The starting design is a nanobody (VHH) modelled against adenylyl-sulfate kinase from the Parcubacteria group. All structures and binding outcomes described here are predicted by computation, not measured in a laboratory.

Target sequence: MKSKKPKVVAIVGLVGSGKSSVAKALAKAINAKVIEGDVVRVALRKHGKNFGQVRNIVEKTATSTLKNEQSVVLDSDFVDPKKCKSLEKTARANGIKVFYIRVFSDRDIMIGRLISAKYTPNDLFGGASTDWLGKNKGAVVALREMWRRTPHHYRWSEKNGGTFLLKKLPIKFIAEIDTTSQNWKTQVKKAAKKIRRN

Starting nanobody: QVQLVESGGGLVQAGGSLRLSCAASGYTSRIDIMGWFRQAPGKEREGVAAMAVGVRTTLYADSVKGRFTISRDKGKNTVYLQMDSLKPEDTATYYCAAYYFDPGFEFLEQWGQGTQVTVSS

Computed backbone of the complex, before any changes:
């Protein structure tokens, strides 16, 4: 078989939802390259630059990869309609359809994942470093980012003593992958089949 | 408006045990993390134990591993610190702390007033 037209898959999910793991598994299943916003942010930080350029760099890298006839998976949060419109305009100019995949998990499970990865008790309360160069920087950054972005993905409900409910987003998803359970890899395989057939 | 109230402190001989309680009230958003800190006179405050309340993931300082256990009540916003094999160097004011999400989208850190633990030799 000759090469097929390359595809763009944008991942939408909160930090701690397993977004990166899903992106890697999906990219393998559709023979695509992953482009991670977090990798771009790390590079900008090393050069003392702010994060205002992240989306532009991600889109330029995606365009270059597509011109080489390879599909891309974008691991960068696309809840903002402006980001979606910009990506779709660029893809349309190249005759390429954009697919959106939602990745989510139980919010309490996401908290447990984040604190168990890199935190000590001393890192969590009052003593936690906000210095991005410190040894506990990764845990602090991830926890603060999860908190800041929670309202993008969840709404608070006072029912049952209070809980976070997943928000409906103004995005048409080709798949929604729940990483709360261990069966998420099966959900990725199903999503990959849908993407390959379109 | 979340309030944290510690209890269970006191005087105990070395080798003894105490159980601290931290009750949260004031019903706001979900509490995500609760923990215990301690501060001895003339020393910096240090973290002792913490828990992700919703899934009961726990963390401990190396100095207390195997001796202290953090736990919670089912159905209550109460967290405990079981302190076994106590040593004089565990003498400190013990503080409960919590991180919770305000529906106004603020990350809130709250502390209790502390409870004294004194371990005599």
């Amino acid at each position: 078989m000759k090469s097929k037209k390359p595809k763009v898959v944008a991942i939408v999910g909160l930090v701690g939802s397993g977004k990166s793991s899903v992106a890697k598994a999906l990219a393998k299943a559709i023979n695509a390259k992953v482009i991670e916003g977090d990798v771009v942010r790390v590079a900008l930080r090393k050069h003392g630059k702010n994060f205002g350029q992240v989306r532009n760099i991600v889109e330029k890298t995606a365009t270059s990869t597509l011109k080489n006839e390879q599909s891309v998976v974008l691991d960068s949060d696309f809840v903002d309609p402006k980001k979606c419109k910009s990506l779709e305009k660029t893809a349309r100019a190249n005759g390429i359809k954009v697919f959106y995949i939602r990745v989510f998990s139980d919010r309490d499970i996401m908290i447990g994942r984040l604190i168990s990865a890199k935190y000590t008790p001393n890192d969590l309360f009052g003593g936690a470093s906000t210095d991005w160069l410190g040894k506990n920087k990764g845990a602090v950054v991830a926890l603060r980012e999860m908190w800041r972005r929670t309202p993008h993905h969840y709404r608070w409900s006072e029912k049952n003593g209070g809980t976070f409910l997943l928000k409906k987003l103004p995005i048409k998803f080709i798949a929604e992958i729940d990483t709360t359970s261990q069966n998420w890899k099966t959900q990725v395989k199903k999503a990959a089949k849908k993407i390959r057939r379109n | 408006q979340v309030q944290l109230v510690e209890s269970g402190g006191g005087l105990v001989q070395a080798g003894g045990s105490l159980r601290l309680s931290c009750a949260a009230s004031g019903y706001t958003s979900r509490i995500d993390i609760m923990g215990w800190f301690r501060q001895a006179p003339g020393k910096e405050r240090e973290g002792v134990a913490a828990m992700a309340v919703g899934v009961r993931t726990t963390l401990y300082a190396d100095s207390v591993k195997g001796r202290f256990t953090i736990s919670r009540d089912k159905g209550k916003n109460t967290v405990y610190l079981q302190m076994d094999s106590l040593k004089p160097e565990d003498t400190a004011t013990y503080y409960c702390a919590a991180y919770y999400f305000d529906p106004g989208f603020e990350f809130l850190e709250q502390w209790g007033q502390g409870t004294q633990v004194t371990v005599s030799s």

Residues are numbered sequentially along each chain, not by an antibody scheme. All three binding loops meet the target. In CDR1, Arg30 and Asp32 form salt bridges with target Asp108 and Arg107, respectively, Ser29 and Arg30 lean on target Trp156, and Ile33 fits against a hydrophobic helical surface. In CDR2, Ala52 and Leu59 touch target Ile115, while Val55 meets target Asp108 and Ile109. CDR3 lays Phe101, Pro103, Phe105 and Phe107 across the target's Trp147, Thr150, Pro151, Trp156 and Phe164.

Each candidate makes substitutions in the reference, the best nanobody so far, and is compared with it. The starting design is the first reference.

## Candidate 1

Neither Gly35 nor Tyr99 keeps a consistent hold on the target. What does Gly35→Thr/Tyr99→Ile do?

By the model, binding is about as likely as before, so the reference stays. The nanobody repositions, both new side chains reach target Trp132, and binder Phe105 meets target Trp147. Added contact need not bring an advantage.

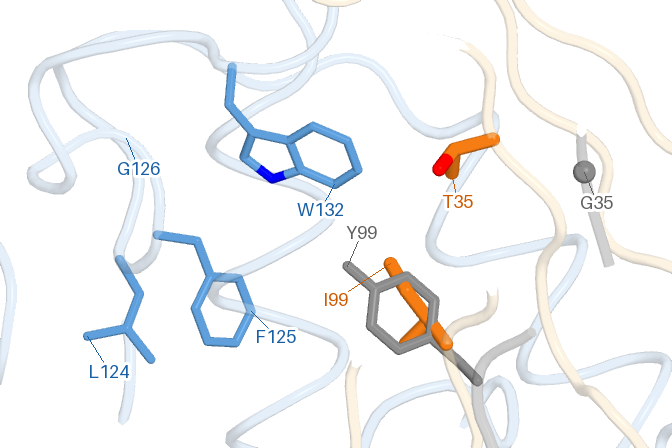
Gly35→Thr/Tyr99→Ile near target Leu124, Phe125 and Trp132, with old side chains gray, new ones orange and target residues blue. Here and below, any dashes link polar atoms that lie close in one sampled model; the text follows the consensus of the predictions, so the two can differ.

## Candidate 2

Leu59 touches target Ile115, and Phe101 nestles among target Trp147, Thr150, Pro151 and Phe164. How does Leu59→Gln/Phe101→Asp fare?

This candidate is far less likely to bind, by the model, and is dropped. Gln59 moves to target Tyr119 and Leu124, Asp101 finds no lasting partner, and binder Ser29 and Arg30 leave target Trp156. A carboxylate plausibly suits the hydrophobic patch poorly, though Gln59 may share the blame.

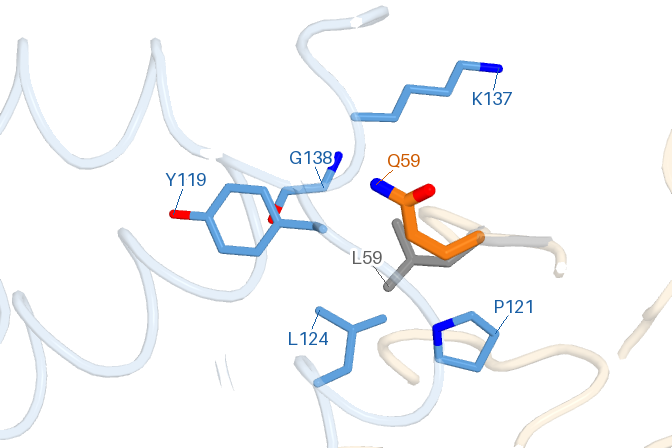
Leu59→Gln near target Tyr119, Pro121 and Leu124, with the old binder overlaid on the new pose.

## Candidate 3

What follows from Phe101→Ile/Phe107→Trp, when both original rings touch target Trp147 and Phe101 also reaches target Thr150, Pro151 and Phe164?

The predicted chance of binding hardly moves, and neither substitution is kept. Ile101 retains target Trp147 and Phe164, while Trp107 spans target Arg144 and Trp147. Binder Phe105 picks up target Thr150, perhaps compensating for the smaller residue at 101.

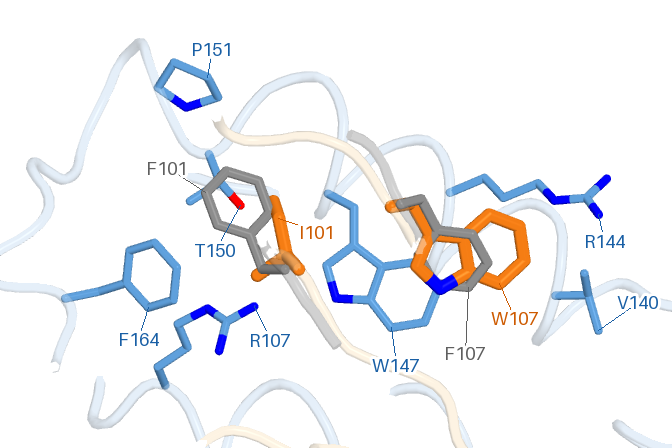
Phe101→Ile/Phe107→Trp with target Arg144, Trp147, Thr150 and Phe164.

## Candidate 4

Phe105 rests against target Pro151. Does Phe105→His change the prediction?

Very little: the candidate is about as likely to bind as the reference, which stands. His105 has no persistent contact, and binder Leu59 gains target Leu133. The ring's contact with the proline seems dispensable here.

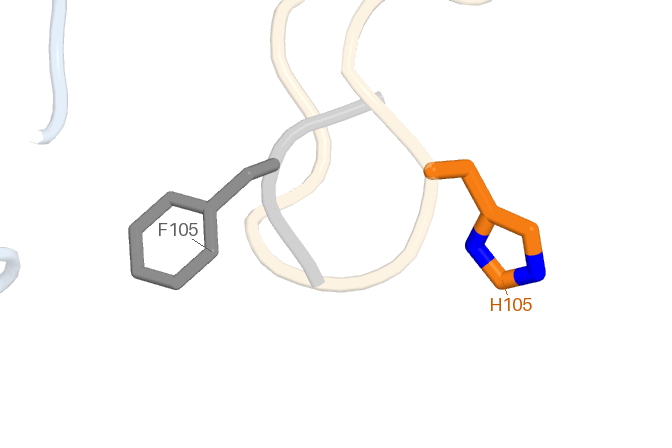
Phe105→His, with the old binder overlaid on the new pose and no target residue close enough to draw.

## Candidate 5

Ile33 lies against target Ile111, Ile115 and Leu143. What is the effect of Ile33→Val?

The model finds binding about equally likely, and the reference is unchanged. Val33 touches target Trp132 instead, while binder Ala52 reaches target Ile111 and binder Leu59 reaches target Leu133. These contacts may offset those the shorter side chain gives up.

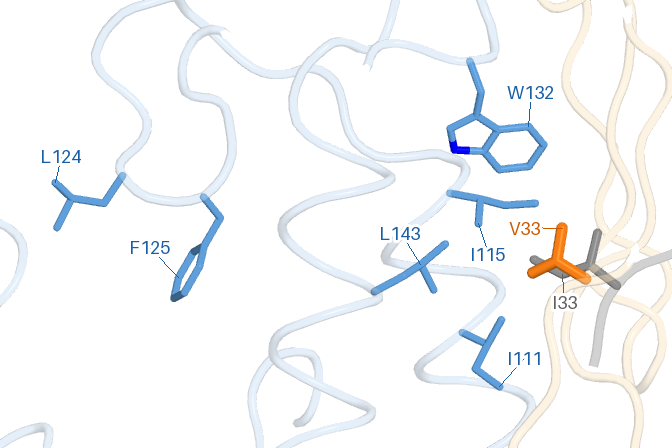
Ile33→Val among target Ile111, Ile115, Trp132 and Leu143.

## Candidate 6

Gly35 has no regular partner, and Gly54 only grazes target Asp108. How does Gly35→Phe/Gly54→Ser compare?

It is less likely to bind, by the model, and is set aside. Phe35 meets target Trp132 and Ser54 hydrogen-bonds to target Asp108, but the nanobody moves, parting its Ser29 from target Trp156 and its Phe101 from target Pro151. Either glycine may provide room or backbone freedom that its replacement removes.

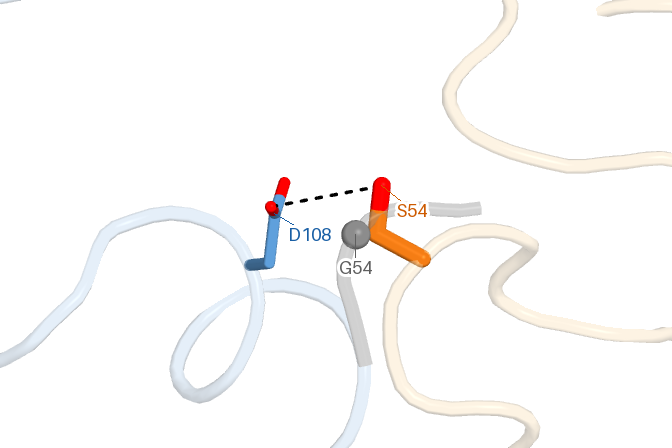
Gly54→Ser beside target Asp108.

## Candidate 7

What happens with Thr28→Asn, at a position that just brushes target Trp156?

Modelled binding is neither clearly more nor less likely, so threonine stays. Asn28 skims target Trp156 and Gly161, probably too far out on the rim for an exchange of small polar residues to matter.

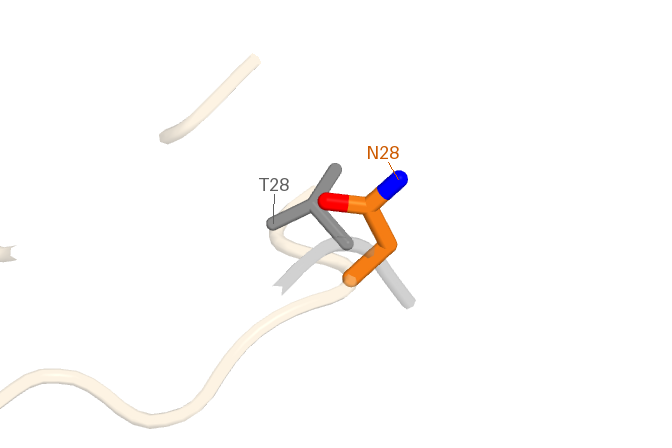
Thr28→Asn, with no target residue near enough to draw.

## Candidate 8

Phe101 spreads its ring over target Trp147, Thr150, Pro151 and Phe164. Where does Phe101→Pro leave the design?

It remains about as likely to bind, by the model, and the reference holds. In an altered pose, Pro101 keeps target Trp147 and Phe164, and binder Phe105 gains target Thr150 and Phe164. As with isoleucine, a nonpolar residue appears sufficient without an aromatic ring.

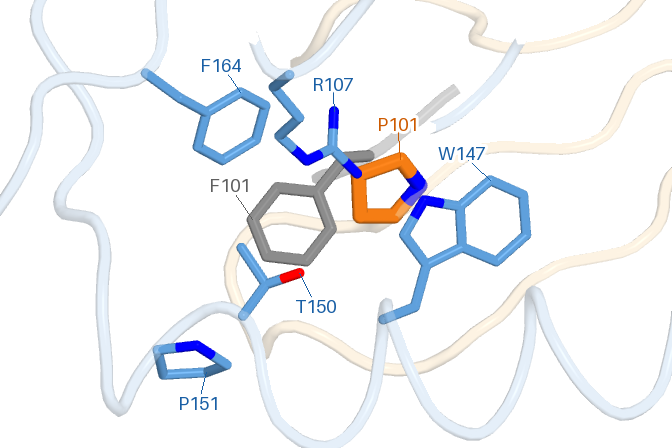
Phe101→Pro with target Trp147, Thr150, Pro151 and Phe164.

## Candidate 9

Met51 makes only glancing contact with target Ile115. What does Met51→Gly bring?

Binding becomes far less likely in the model, so methionine is retained. Gly51 still brushes Ile115, but the nanobody resettles, losing the salt bridge from its Arg30 to target Asp108 and the contact from its Phe101 to target Pro151. Methionine may brace CDR2 from within, which flexible glycine could not do.

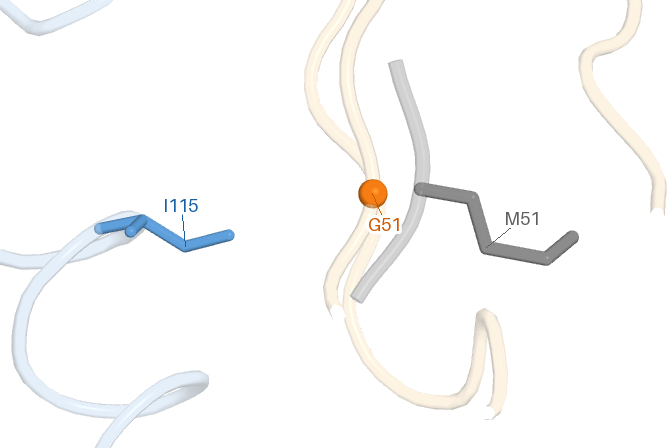
Met51→Gly beside target Ile115.

## Candidate 10

With Met51 grazing target Ile115 and Tyr99 lacking a regular partner, how does Met51→Asn/Tyr99→Met turn out?

The model makes this candidate less likely to bind, and it is discarded. The nanobody moves, and Met99 reaches target Trp132, Val140 and Trp147, while Asn51 holds nothing consistently. Lost hydrophobic support at 51 would fit the glycine result, although the two substitutions are not separated here.

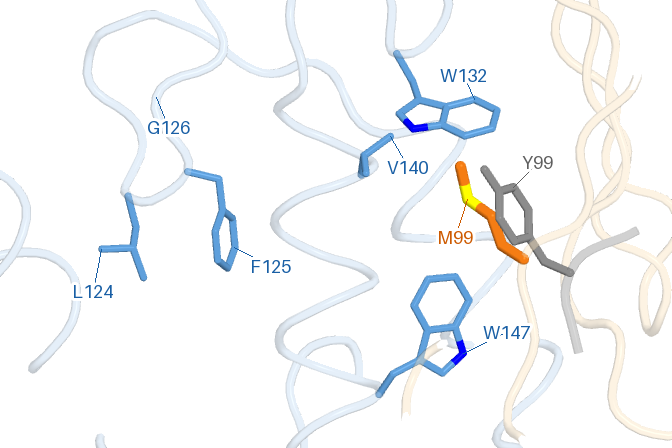
Tyr99→Met near target Trp132, Val140 and Trp147.

## Candidate 11

Thr57 lightly touches target Gly112, Ile115 and Ser116. What comes of Thr57→Val?

The predicted likelihood of binding is essentially level, and valine is not adopted. Val57 sits more firmly against target Gly112 and Ile115, but trading a hydroxyl for a methyl apparently gains little on this part of the helix.

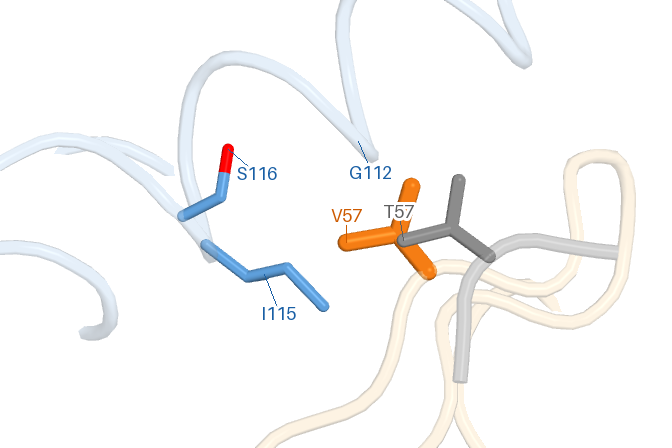
Thr57→Val with target Gly112, Ile115 and Ser116.

## Candidate 12

Ile33 contacts target Ile111, Ile115 and Leu143, and Phe101 contacts target Trp147, Thr150, Pro151 and Phe164. How does Ile33→Val/Phe101→Leu fare?

This candidate is more likely to bind, by the model, and becomes the reference. Val33 meets target Trp132, and Leu101 keeps target Trp147, Thr150 and Phe164. As the nanobody reseats, its Ala52, Thr57 and Leu59 gain target Ile111, Gly112 and Leu133, respectively, while its Ser29 leaves target Trp156.

Smaller hydrophobic side chains may let the surfaces settle together better. Val33 alone makes little difference and Leu101 is not tried alone, so the gain could come from leucine or from the combination.

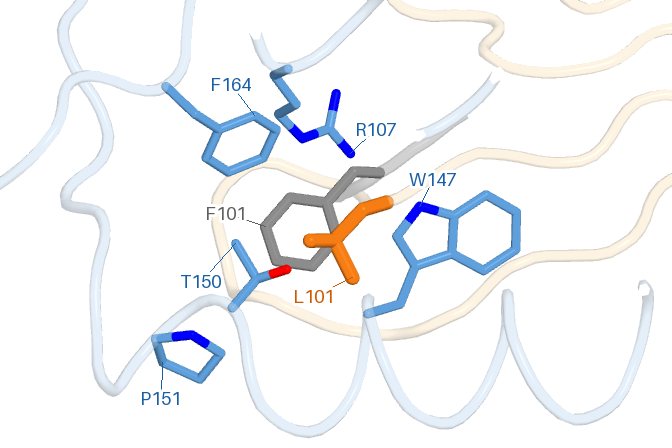
Phe101→Leu among target Trp147, Thr150, Pro151 and Phe164.

## Candidate 13

In the new reference, Tyr99 lies against target Trp132 and Trp147, and Pro103 against target Trp156. What does Tyr99→Phe/Pro103→Leu do?

It leaves the nanobody less likely to bind in the model and is not kept. Phe99 only skims Trp147, Leu103 retains Trp156, and binder Phe105 loses target Thr150 and Arg155. Removing proline's rigidity may loosen CDR3, but either substitution could be responsible.

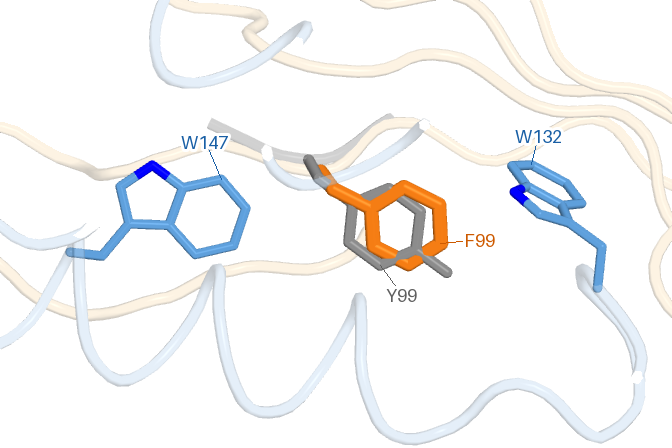
Tyr99→Phe with target Trp132 and Trp147.

## Candidate 14

Asp32 forms a salt bridge with target Arg107, hydrogen-bonds to target Trp147 and touches target Ile111, yet sits near the like charge of target Asp108. What is the result of Asp32→Ile?

By the model, binding is far less likely, and aspartate stays. Ile32 keeps only Ile111, and the nanobody moves, loosening CDR3 contacts with target Trp147, Thr150 and Trp156. The lost polar interactions seem to outweigh any relief from repulsion.

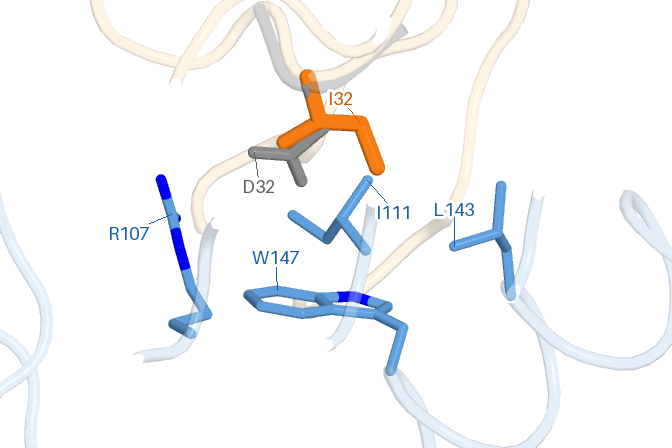
Asp32→Ile near target Arg107, Ile111, Leu143 and Trp147.

## Candidate 15

Tyr99 rests on target Trp132 and Trp147. How does the model respond to Tyr99→Lys?

It finds the candidate about as likely to bind, leaving the reference in place. Lys99 touches both tryptophans, though its charge approaches target Arg144, and binder Phe37 gains target Asp131. Lysine's long hydrocarbon stem may stand in for the ring.

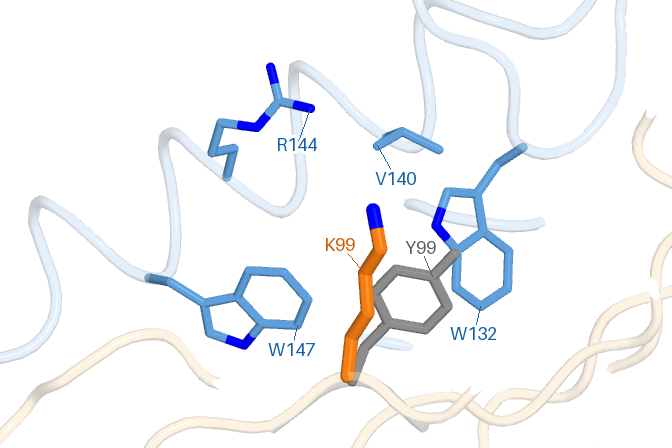
Tyr99→Lys with target Trp132, Val140, Arg144 and Trp147.

## Candidate 16

Asp32 pairs with target Arg107 and hydrogen-bonds to target Trp147, alongside target Ile111 and Asp108. What happens with Asp32→Asn?

The candidate is far less likely to bind, by the model, and is dropped. Asn32 touches only Ile111, having lost both the salt bridge and the hydrogen bond. Since asparagine nearly matches aspartate in shape, the carboxylate itself is probably what matters.

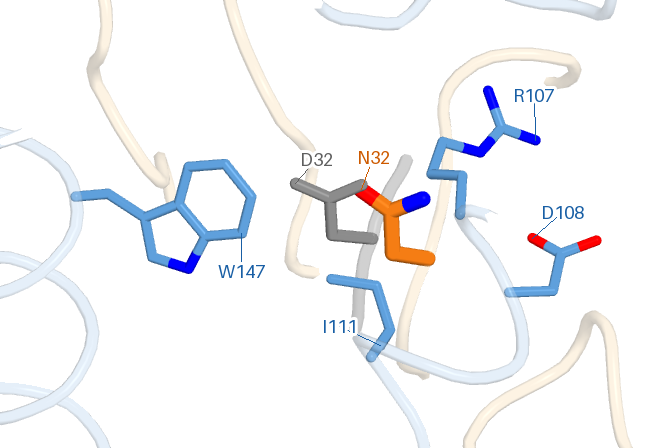
Asp32→Asn near target Arg107, Asp108, Ile111 and Trp147.

## Candidate 17

Thr57 now sits against target Gly112. Where does Thr57→Asn lead?

Binding is more likely, by the model, and this candidate takes over as the reference. Asn57 hydrogen-bonds to the backbone of target Gly112 and to target Ser116, while binder Val33 trades target Trp132 for Ile115. The amide seems to reach polar groups that threonine does not engage and that valine's side chain cannot bond with.

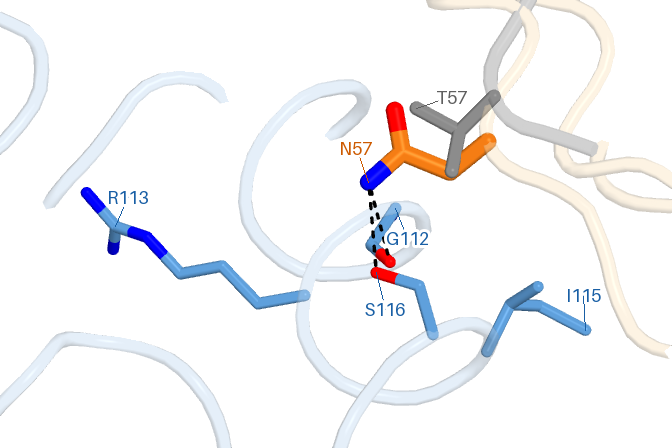
Thr57→Asn beside target Gly112, Arg113, Ile115 and Ser116.

## Candidate 18

Tyr100 has no lasting contact with the target. What does Tyr100→Trp change?

The modelled chance of binding stays much the same, and tyrosine is kept. Trp100 merely brushes target Trp147, so the larger ring probably adds little useful surface.

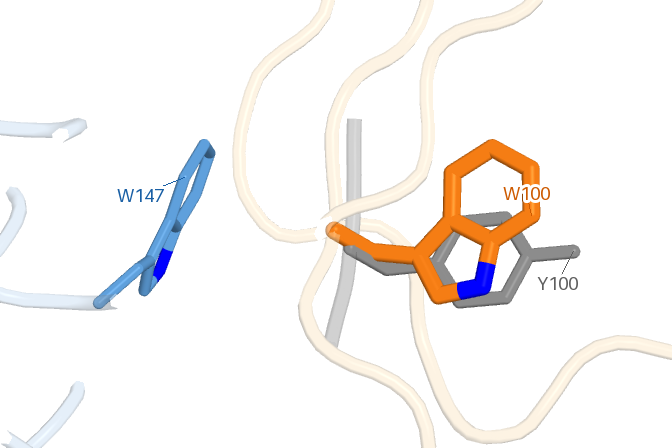
Tyr100→Trp near target Trp147.

## The resulting design

The best design overall is candidate 17, which carries Ile33→Val/Thr57→Asn/Phe101→Leu. By the model, it is more likely to bind than the starting nanobody, and its interface is predicted with confidence.

Final nanobody: QVQLVESGGGLVQAGGSLRLSCAASGYTSRIDVMGWFRQAPGKEREGVAAMAVGVRNTLYADSVKGRFTISRDKGKNTVYLQMDSLKPEDTATYYCAAYYLDPGFEFLEQWGQGTQVTVSS

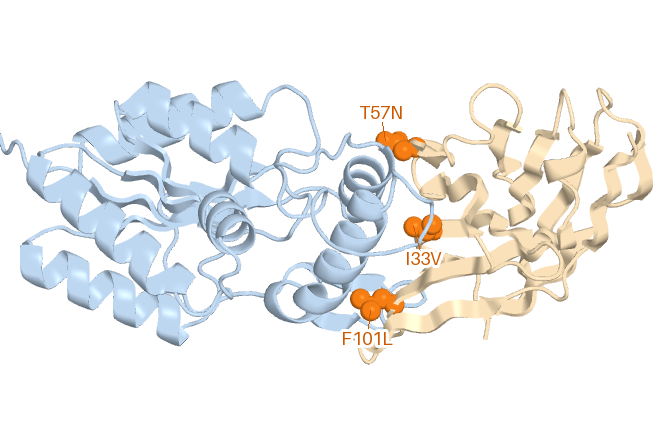
The whole final complex, with the target pale blue, the binder pale orange and side chains that differ from the start as orange spheres.

## What this target wants from a binder

The predictions favor two polar anchors on the binder. Aspartate at 32 engages target Arg107 and Trp147, and neither isoleucine nor asparagine replaces it. Asparagine at 57 hydrogen-bonds to target Gly112 and Ser116, where extra nonpolar contact alone brings no clear gain.

Around these anchors, the favored surface is largely hydrophobic. Binder Val33 and Ala52 cover the region around target Ile115, while binder Leu101, Phe105 and Phe107 cover the patch around target Trp147 and Phe164. Binder Tyr99 spans target Trp132 and Trp147, and binder Arg30 and Pro103 meet target Trp156. Position 101 accepts several nonpolar shapes, with leucine in the company of Val33 faring best. Binder Met51 appears worth preserving despite its minimal contact, probably as internal support.

The predictions argue against removing the charge at 32 or reducing 51 to glycine. Less certainly, because each comes paired with another substitution, they also disfavor aspartate at 101, asparagine at 51 and leucine at 103. Simply adding contact with target Trp132 earns no consistent predicted benefit.